Target, holo-[acyl-carrier-protein] synthase from Actinomycetota: MILGTGVDTVSLSRFESKLAETPRLKDRLFLDIETLNNGAEASIQTLAGRFAAKEAVIKALGGEPGIEWHGIEVGKESSGKPVIWLHGETAKLALRAGVRKLHVSISHDGDVAVAFVVAEGDPQ

Starting binder, a nanobody of 116 residues: EVQLVESGGGLVQPGRSLTLSCAASGFTFSLYTMGWYRQAPGKQRELVAAIYRTTAYDADSVKGRFTISRDNAKNSIYLQMNSLRPEDTALYYCAAYNLNSPYDYWGQGTQVTVSS

Predicted complex (target, then binder):
């Protein structure tokens, strides 16, 4: 059963400017592994898409307080399909909410990254 | 073939304890979220407790009385049930899922009956 959905968009140019203006922001938003793509430094398109996915996850989980940026890890399968791992208090919140699956899709067009998330599981 | 086999259910008096076990096979156990669910007659199945890696959750209805644990070396999870009440009477299921896998796995269940 669908328990929630979330969608978020990120401007690549605005996001790039914010990362450049705020020295520790990248580390605050991302885990070290999320700053890499196939072993190399992730592009601004990749980082913006991952940030949009984190925002979409927060919305899909109902915007609950205590959700942390590092508690949401955005990765990919070898196929390139995006996947989500949850950690810490965010993982506990999802377990309590009855969430068993997080589906994610990420797309880019021009200066915009978009992510869509569906939370699926058992209503509590 | 994936298998989840519950054991440890039975008939017990109120106030007593039981330990449920679930032995898993057929998947990489350490990568999955493991959970205990229960279903009483005429009621919806409900989450009792779940564990992912070292993070555990237990439902408010059993908080302070039930404790989930896992042993990755034995591919098993456990539910320690203390201070049992008649309203804990249900069929208890072991479940395994991964947020990114298309399939959830379920055991056949073990009956717990709390009665005088």
């Amino acid at each position: 059963m669908i328990l929630g959905t979330g969608v978020d968009t990120v401007s690549l140019s605005r996001f790039e400017s914010k990362l450049a203006e705020t020295p520790r922001l990248k580390d605050r938003l991302f885990l070290d592994i999320e700053t890499l793509n196939n072993g190399a430094e992730a592009s601004i398109q990749t980082l913006a898409g991952r940030f949009a996915a984190k925002e979409a996850v927060i919305k899909a989980l109902g915007g609950e307080p205590g959700i942390e940026w590092h508690g949401i890890e955005v990765g990919k399968e070898s196929s390139g399909k995006p996947v989500i791992w949850l950690h810490g208090e965010t993982a506990k919140l999802a377990l309590r909410a009855g969430v068993r699956k997080l589906h994610v899709s990420i797309s880019h067009d021009g200066d915009v990254a978009v992510a869509f998330v569906v939370a699926e599981g058992d209503p509590q | 073939e994936v298998q989840l086999v519950e054991s440890g259910g039975g008939l017990v008096q109120p106030g007593r304890s039981l330990t449920l076990s679930c032995a898993a096979s057929g998947f990489t156990f350490s990568l999955y979220t493991m959970g205990w669910y229960r279903q009483a007659p005429g009621k919806q199945r409900e989450l009792v407790a779940a564990i992912y890696r070292t993070t555990a959750y237990d439902a408010d209805s059993v908080k302070g009385r039930f404790t989930i644990s896992r042993d990755n070396a034995k591919n098993s999870i456990y539910l320690q049930m203390n201070s049992l009440r008649p309203e804990d009477t249900a069929l208890y299921y072991c479940a395994a899922y991964n947020l990114n896998s298309p399939y959830d796995y379920w055991g056949q269940g073990t009956q717990v009956t709390v009665s005088s």

On the target, the site includes a helix carrying Lys92, Leu95 and Arg96, and the strand segments Val83 to Leu86 and Arg100 to Leu102. The binder's CDR2 loop meets the helix, and its CDR3 loop meets the strands. Numbering is sequential along each chain and follows no antibody scheme. Every structure and every verdict on binding here is computed rather than measured. Each mutant is made from, and compared with, the best design so far, called the baseline.

Binder Thr55, in CDR2, rests against target Lys92. True or false: the Thr55→Val mutant is predicted to bind less tightly than the starting design.

Result: False; it is predicted to bind more tightly, and Val55 joins the baseline. Valine keeps the same contact. Trading a hydroxyl for a methyl probably suits the hydrocarbon stretch of the lysine side chain.

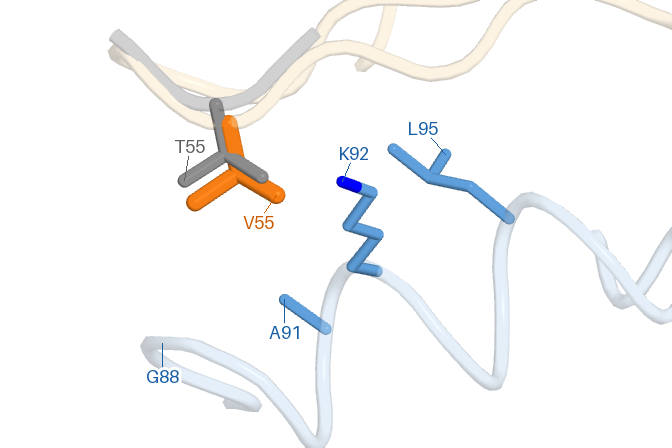
Thr55→Val, with the old side chain gray, the new one orange, and target residues including Lys92 and Leu95 blue. Throughout, dashed lines are the polar contacts of just the one model drawn; the text goes by what most predictions agree on, which may be fewer bonds.

Binder Asn100, in CDR3, touches target Val83 and hydrogen-bonds to the backbone of target Ile84. Does Asn100→Thr leave the target more firmly bound in the model?

Result: No, less firmly. Threonine touches target Val83 and Trp85 but lacks the hydrogen bond, perhaps because its hydroxyl cannot reach as far as the amide.

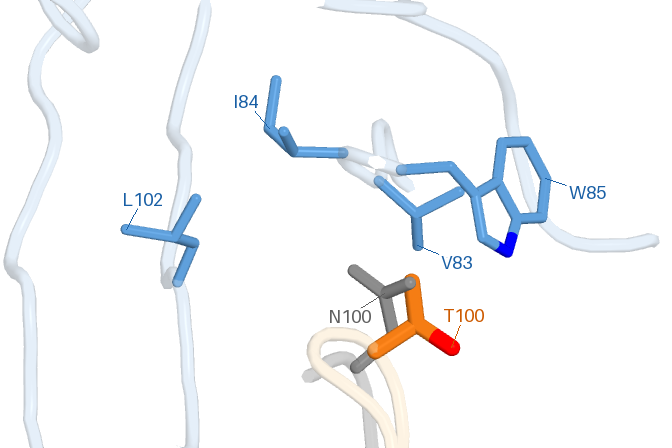
Asn100→Thr beside target Val83, Ile84 and Trp85.

Binder Tyr97, in CDR3, lies against target Arg100. Does Tyr97→Gly reduce predicted binding?

Result: Yes, greatly, and the binder can no longer be placed reliably on the target. Glycine removes the ring and frees the backbone, either of which could unsettle the loop.

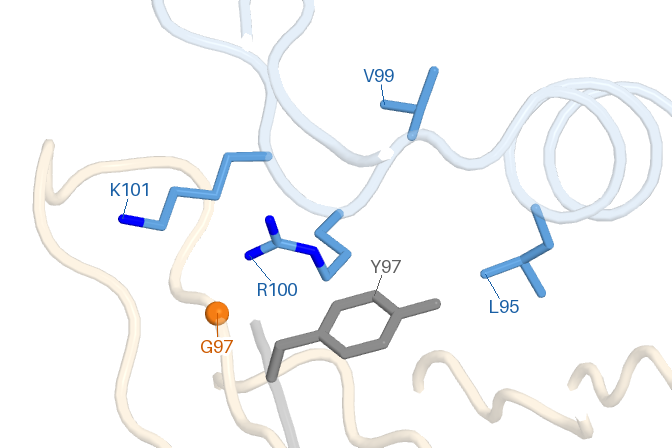
Tyr97→Gly with target Leu95, Val99, Arg100 and Lys101.

Binder Ala50, in CDR2, grazes target Leu95. Binder Leu99, in CDR3, nestles among target Leu86, Arg100, Lys101 and Leu102, sharing a backbone-to-backbone hydrogen bond with the last. True or false: the mutant with Ala50→Trp and Leu99→Gln is predicted to bind less tightly than the baseline.

Result: True, far less tightly, and no dependable model of the complex emerges. Tryptophan may crowd the helix, or polar glutamine may fit poorly among the target's leucines; their effects cannot be separated.

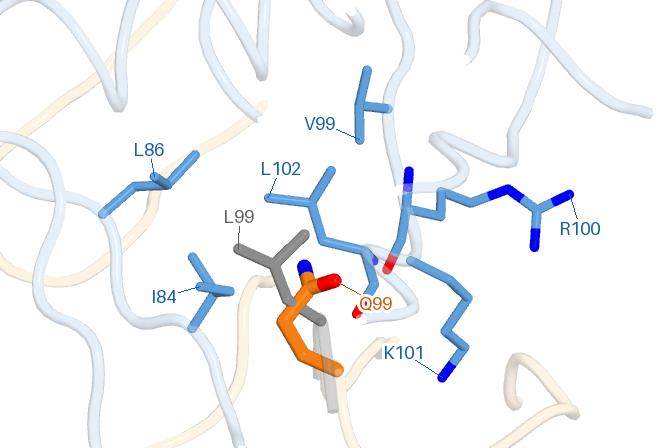
Leu99→Gln, overlaid on the earlier design's pose, near target Leu86, Arg100, Lys101 and Leu102.

Binder Thr33, in CDR1, only brushes target Leu95. Would you expect Thr33→Met to leave the target more firmly bound?

Result: No, the prediction is less firm binding. Methionine does settle against target Leu95, so the contacts do not explain the loss.

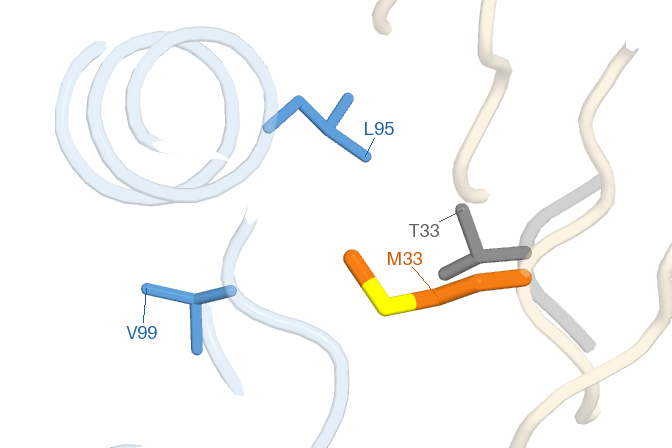
Thr33→Met near target Leu95 and Val99.

Binder Ser101 and Tyr103, in CDR3, both hydrogen-bond through their backbones to target Lys101. Does combining Ser101→Ala with Tyr103→Lys reduce predicted binding?

Result: No, it increases it, and both substitutions join Val55 in the baseline. Both hydrogen bonds persist, as backbone bonds can when side chains change. The contacts reveal neither why the pair helps nor which member is responsible.

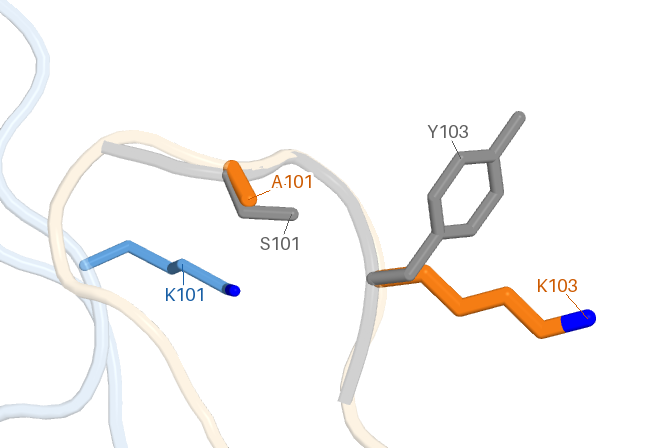
Ser101→Ala and Tyr103→Lys around target Lys101.

Binder Asn98, in CDR3, also makes a hydrogen bond from its backbone to target Lys101. True or false: the Asn98→Tyr mutant is predicted to bind less tightly than the baseline.

Result: True, by a wide margin. Tyrosine keeps that bond and meets target Trp85, while binder Tyr37 gains a hydrogen bond to target Asp122. However, binder Leu99 loses contact with target Val99 and Arg100, suggesting that accommodating the ring displaces its neighbor.

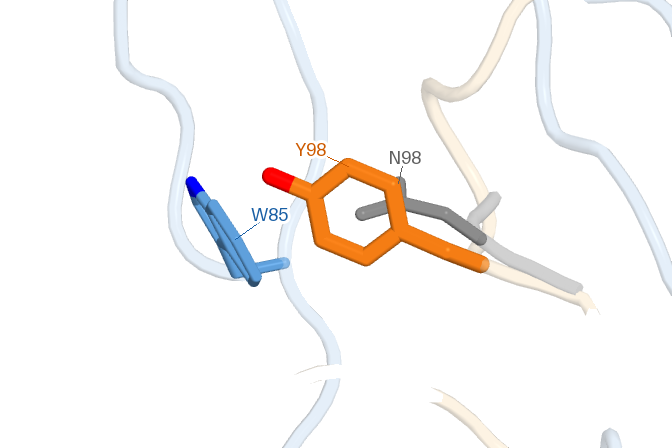
Asn98→Tyr beside target Trp85.

Binder Ala56, in CDR2, makes only glancing contact with target Lys92. Is Ala56→Tyr predicted to leave the target more firmly bound?

Result: No, far less firmly, and the binder's placement becomes uncertain. There may be too little room for a ring, though no reliable contacts are available to confirm this.

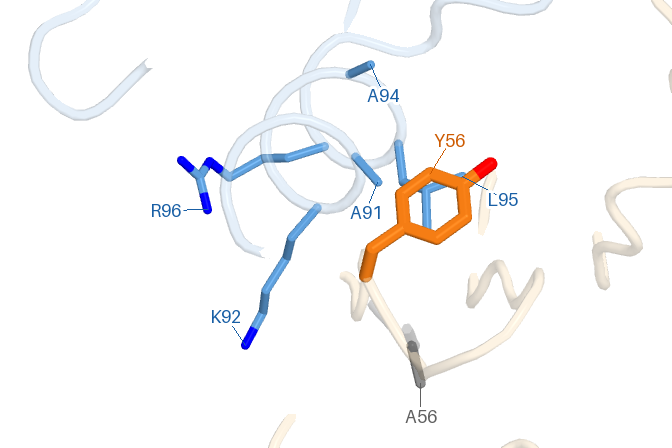
Ala56→Tyr, overlaid on the earlier design's pose, near target Ala91, Lys92 and Leu95.

Binder Asp104, in CDR3, lies against target Arg100 and forms salt bridges with it and target Lys101. Does Asp104→Ala reduce predicted binding?

Result: Yes, sharply. Alanine scarcely reaches target Arg100, both bridges vanish, and binder Asn98 loses its backbone bond to target Lys101. The carboxylate probably both offsets the positive charges and organizes nearby hydrogen bonds.

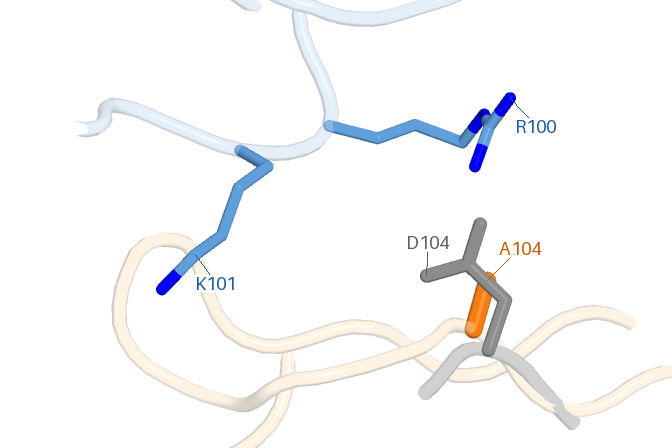
Asp104→Ala facing target Arg100 and Lys101.

The baseline still has Ala56 at the edge of target Lys92, and Asp104 bridging target Arg100 and Lys101. True or false: the mutant with Ala56→Lys and Asp104→Ser is predicted to bind less tightly.

Result: True, much less tightly. The new lysine hardly touches target Lys92, and serine offers only a hydrogen bond to target Arg100. Binder Asn98 and Ala101 lose their backbone bonds to target Lys101, although binder Pro102 gains one and binder Val55 reaches target Leu95. The missing negative charge is a likely cause, but the lysine may contribute.

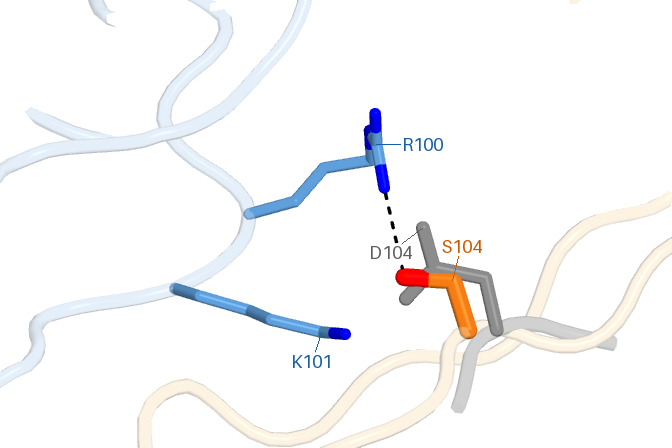
Asp104→Ser facing target Arg100 and Lys101.

Binder Arg53, in CDR2, has no lasting contact with the target. Does Arg53→Asn leave the target more firmly bound in the model?

Result: No, about as firmly, so the baseline keeps arginine. Asparagine finds no stable partner either, which probably explains the tolerance. Binder Leu99 loses its contact with target Val99 at no evident cost.

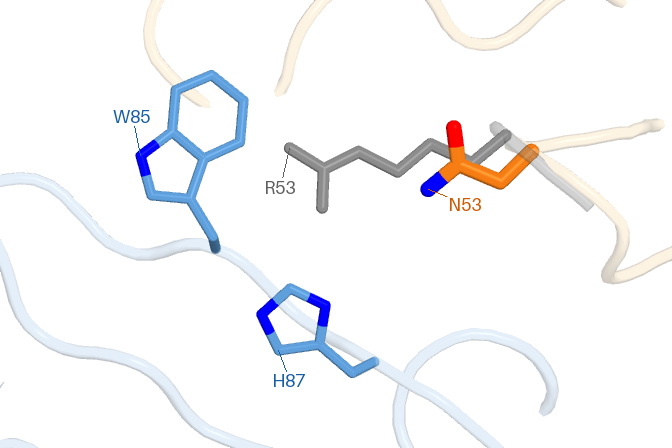
Arg53→Asn with target Trp85 and His87.

Binder Thr33 skims target Leu95, while binder Leu99 touches target Leu86 and the stretch from Val99 to Leu102. Does combining Thr33→Asp with Leu99→Ile reduce predicted binding?

Result: Yes, severely, leaving no trustworthy bound arrangement. A charge beside a target leucine may be costly, or isoleucine's branch near the backbone may spoil the fit. Neither substitution is tested alone.

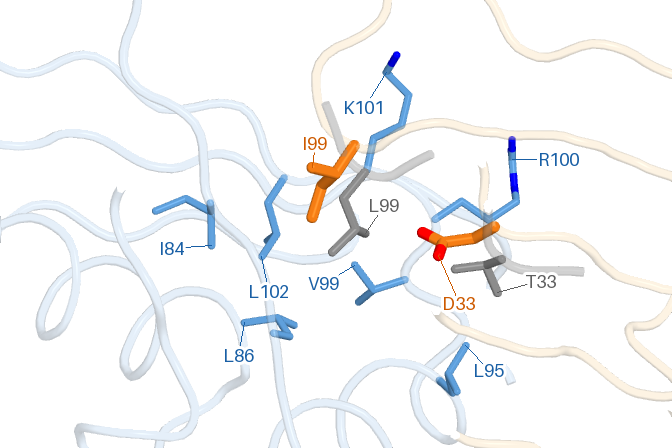
Leu99→Ile and Thr33→Asp with target residues including Leu86, Leu95 and Leu102.

Binder Tyr52, in CDR2, lightly touches target Trp85, Leu86, Ala91 and Leu95, and binder Asp104 pairs with target Arg100 and Lys101. True or false: the mutant with Tyr52→Met and Asp104→Tyr is predicted to bind less tightly than the baseline.

Result: True, less tightly. Methionine fits against target Leu86, Ala91 and Leu95, binder Arg53 reaches target Trp85, and the new tyrosine leans on target Arg100. Those contacts apparently cannot make up for losing the salt bridges and binder Asn98's bond to target Lys101. Methionine's own effect remains unknown.

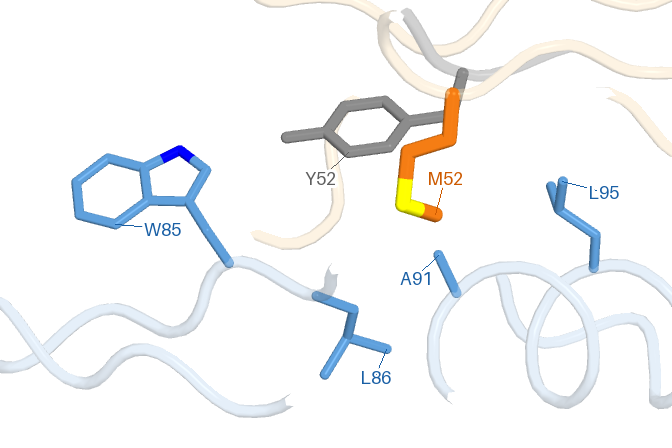
Tyr52→Met among target Trp85, Leu86, Ala91 and Leu95.

Binder Asp104 reaches both target Arg100 and Lys101 with a short acidic side chain. Would you expect Asp104→Glu to leave the target more firmly bound?

Result: No, the prediction is less firm binding. Glutamate keeps the packing and salt bridge with target Arg100, but target Lys101 loses both its bridge and its bond to binder Asn98. The extra methylene probably puts the charge out of position to serve both partners.

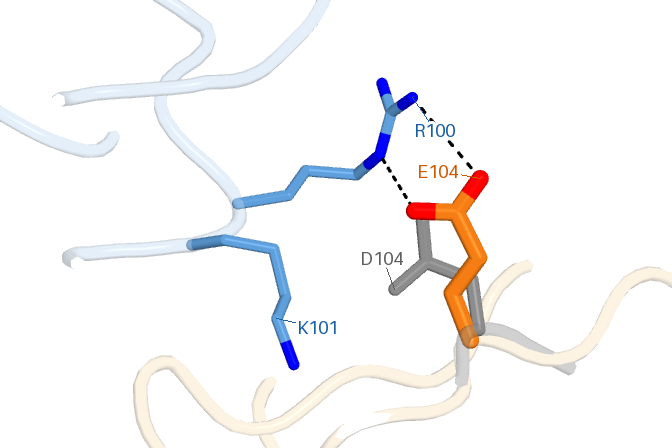
Asp104→Glu facing target Arg100 and Lys101.

Binder Asn100 still sits against target Val83 and bonds to the backbone of target Ile84. Does Asn100→Tyr reduce predicted binding?

Result: Yes, it reduces it. Like threonine, tyrosine touches target Val83 and Trp85 but forfeits the hydrogen bond, which seems to matter more than the added surface. Elsewhere, binder Tyr37 gains packing and a hydrogen bond with target Asp122, while binder Asp104 loses its packing against target Arg100.

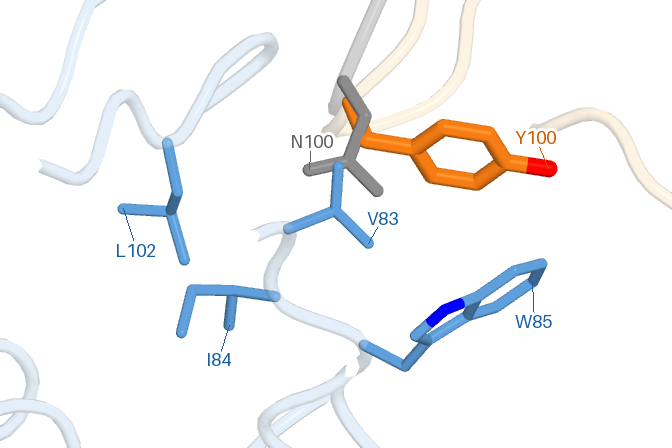
Asn100→Tyr beside target Val83, Ile84 and Trp85.

Binder Tyr97 rests on target Arg100. True or false: the Tyr97→Trp mutant is predicted to bind less tightly than the baseline.

Result: False; it is predicted to bind more tightly, and Trp97 joins the baseline. Tryptophan touches both target Arg100 and Leu95, so its larger ring probably helps by spanning strand and helix. Binder Tyr37, in the framework, gains a hydrogen bond to target Arg100, while binder Leu99 loses contact with target Val99.

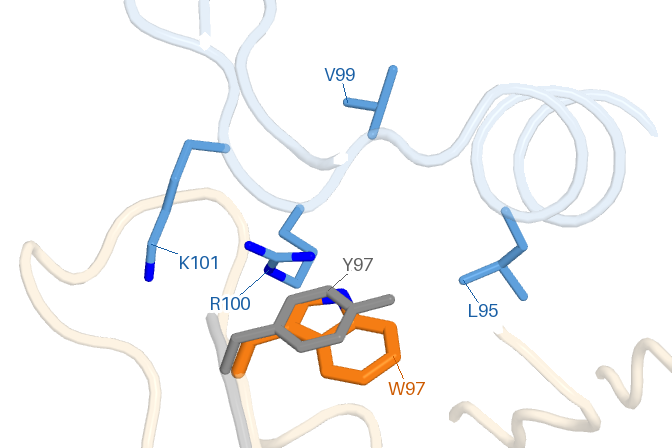
Tyr97→Trp with target Leu95, Val99, Arg100 and Lys101.

Binder Tyr57, in CDR2, covers target Lys92, Leu95 and Arg96, and binder Asn100 engages target Val83 and Ile84. Are Tyr57→Asn and Asn100→Pro together predicted to leave the target more firmly bound?

Result: No, far less firmly. The new asparagine reaches only target Arg96, and proline touches target Val83 and Trp85 without the bond to Ile84. Binder Trp97 slips off target Leu95, and binder Asp104 loses its packing against target Arg100. Target Asp122 gains contacts with binder Tyr37 but loses a salt bridge with binder framework residue Arg45. Both substitutions plausibly contribute.

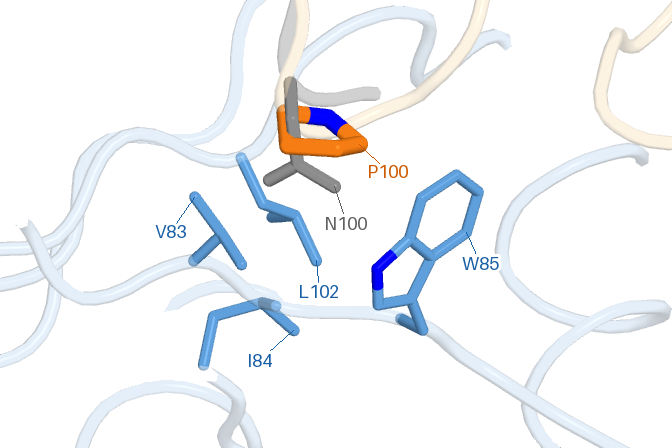
Asn100→Pro beside target Val83, Ile84 and Trp85.

Binder Asp104 remains paired with target Arg100 and Lys101. Does Asp104→Arg reduce predicted binding?

Result: Yes, greatly. The new arginine bridges to target Asp122 and still touches target Arg100, but now brings like charges together. Binder Tyr37 loses its bond to target Arg100, and binder Arg45 parts from both target Arg100 and Asp122. Repulsion in place of the original bridges is the likely cause.

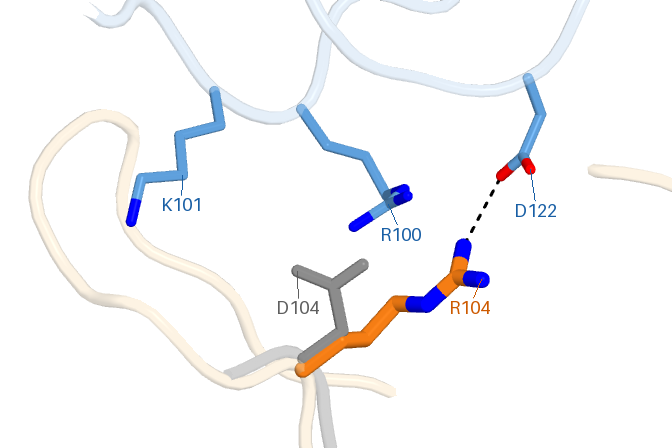
Asp104→Arg with target Arg100, Lys101 and Asp122.

The best design overall carries Thr55→Val, Tyr97→Trp, Ser101→Ala and Tyr103→Lys, and is predicted to bind far more tightly than the starting nanobody.

Its sequence: EVQLVESGGGLVQPGRSLTLSCAASGFTFSLYTMGWYRQAPGKQRELVAAIYRTVAYDADSVKGRFTISRDNAKNSIYLQMNSLRPEDTALYYCAAWNLNAPKDYWGQGTQVTVSS

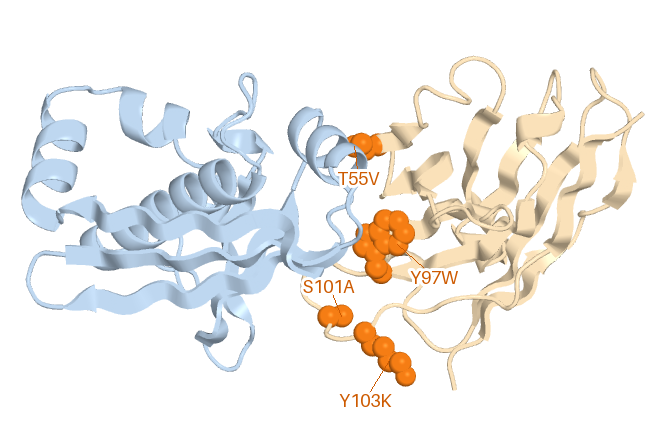
The whole final complex, with the target pale blue, the binder pale orange, and side chains that differ from the start as orange spheres.

The predictions favor a binder whose CDR3 closely matches the target's Arg100 and Lys101. Aspartate at binder position 104 pairs with both, and every mutant replacing it fares worse, even with glutamate. Binder position 97 calls for a large aromatic side chain, preferably tryptophan, which also reaches target Leu95. The backbones of binder residues 98, 101 and 103 hydrogen-bond to target Lys101, with asparagine preferred to tyrosine at 98, and alanine and lysine favored as a pair at the other two.

Along the strands, the predictions favor binder Asn100 for its bond to the target backbone, and Leu99 for its fit among the target's leucines, though Leu99 is replaced only in double mutants. Against the helix, they favor a small nonpolar valine at binder position 55 and probably the broad ring of Tyr57.

The changes to avoid in the binder are removing or reversing the charge at 104, stripping the ring from 97, and placing tyrosine at 56 or 98 or methionine at 33. Added contact alone does not ensure tighter predicted binding to this target, especially when it costs a salt bridge or a hydrogen bond.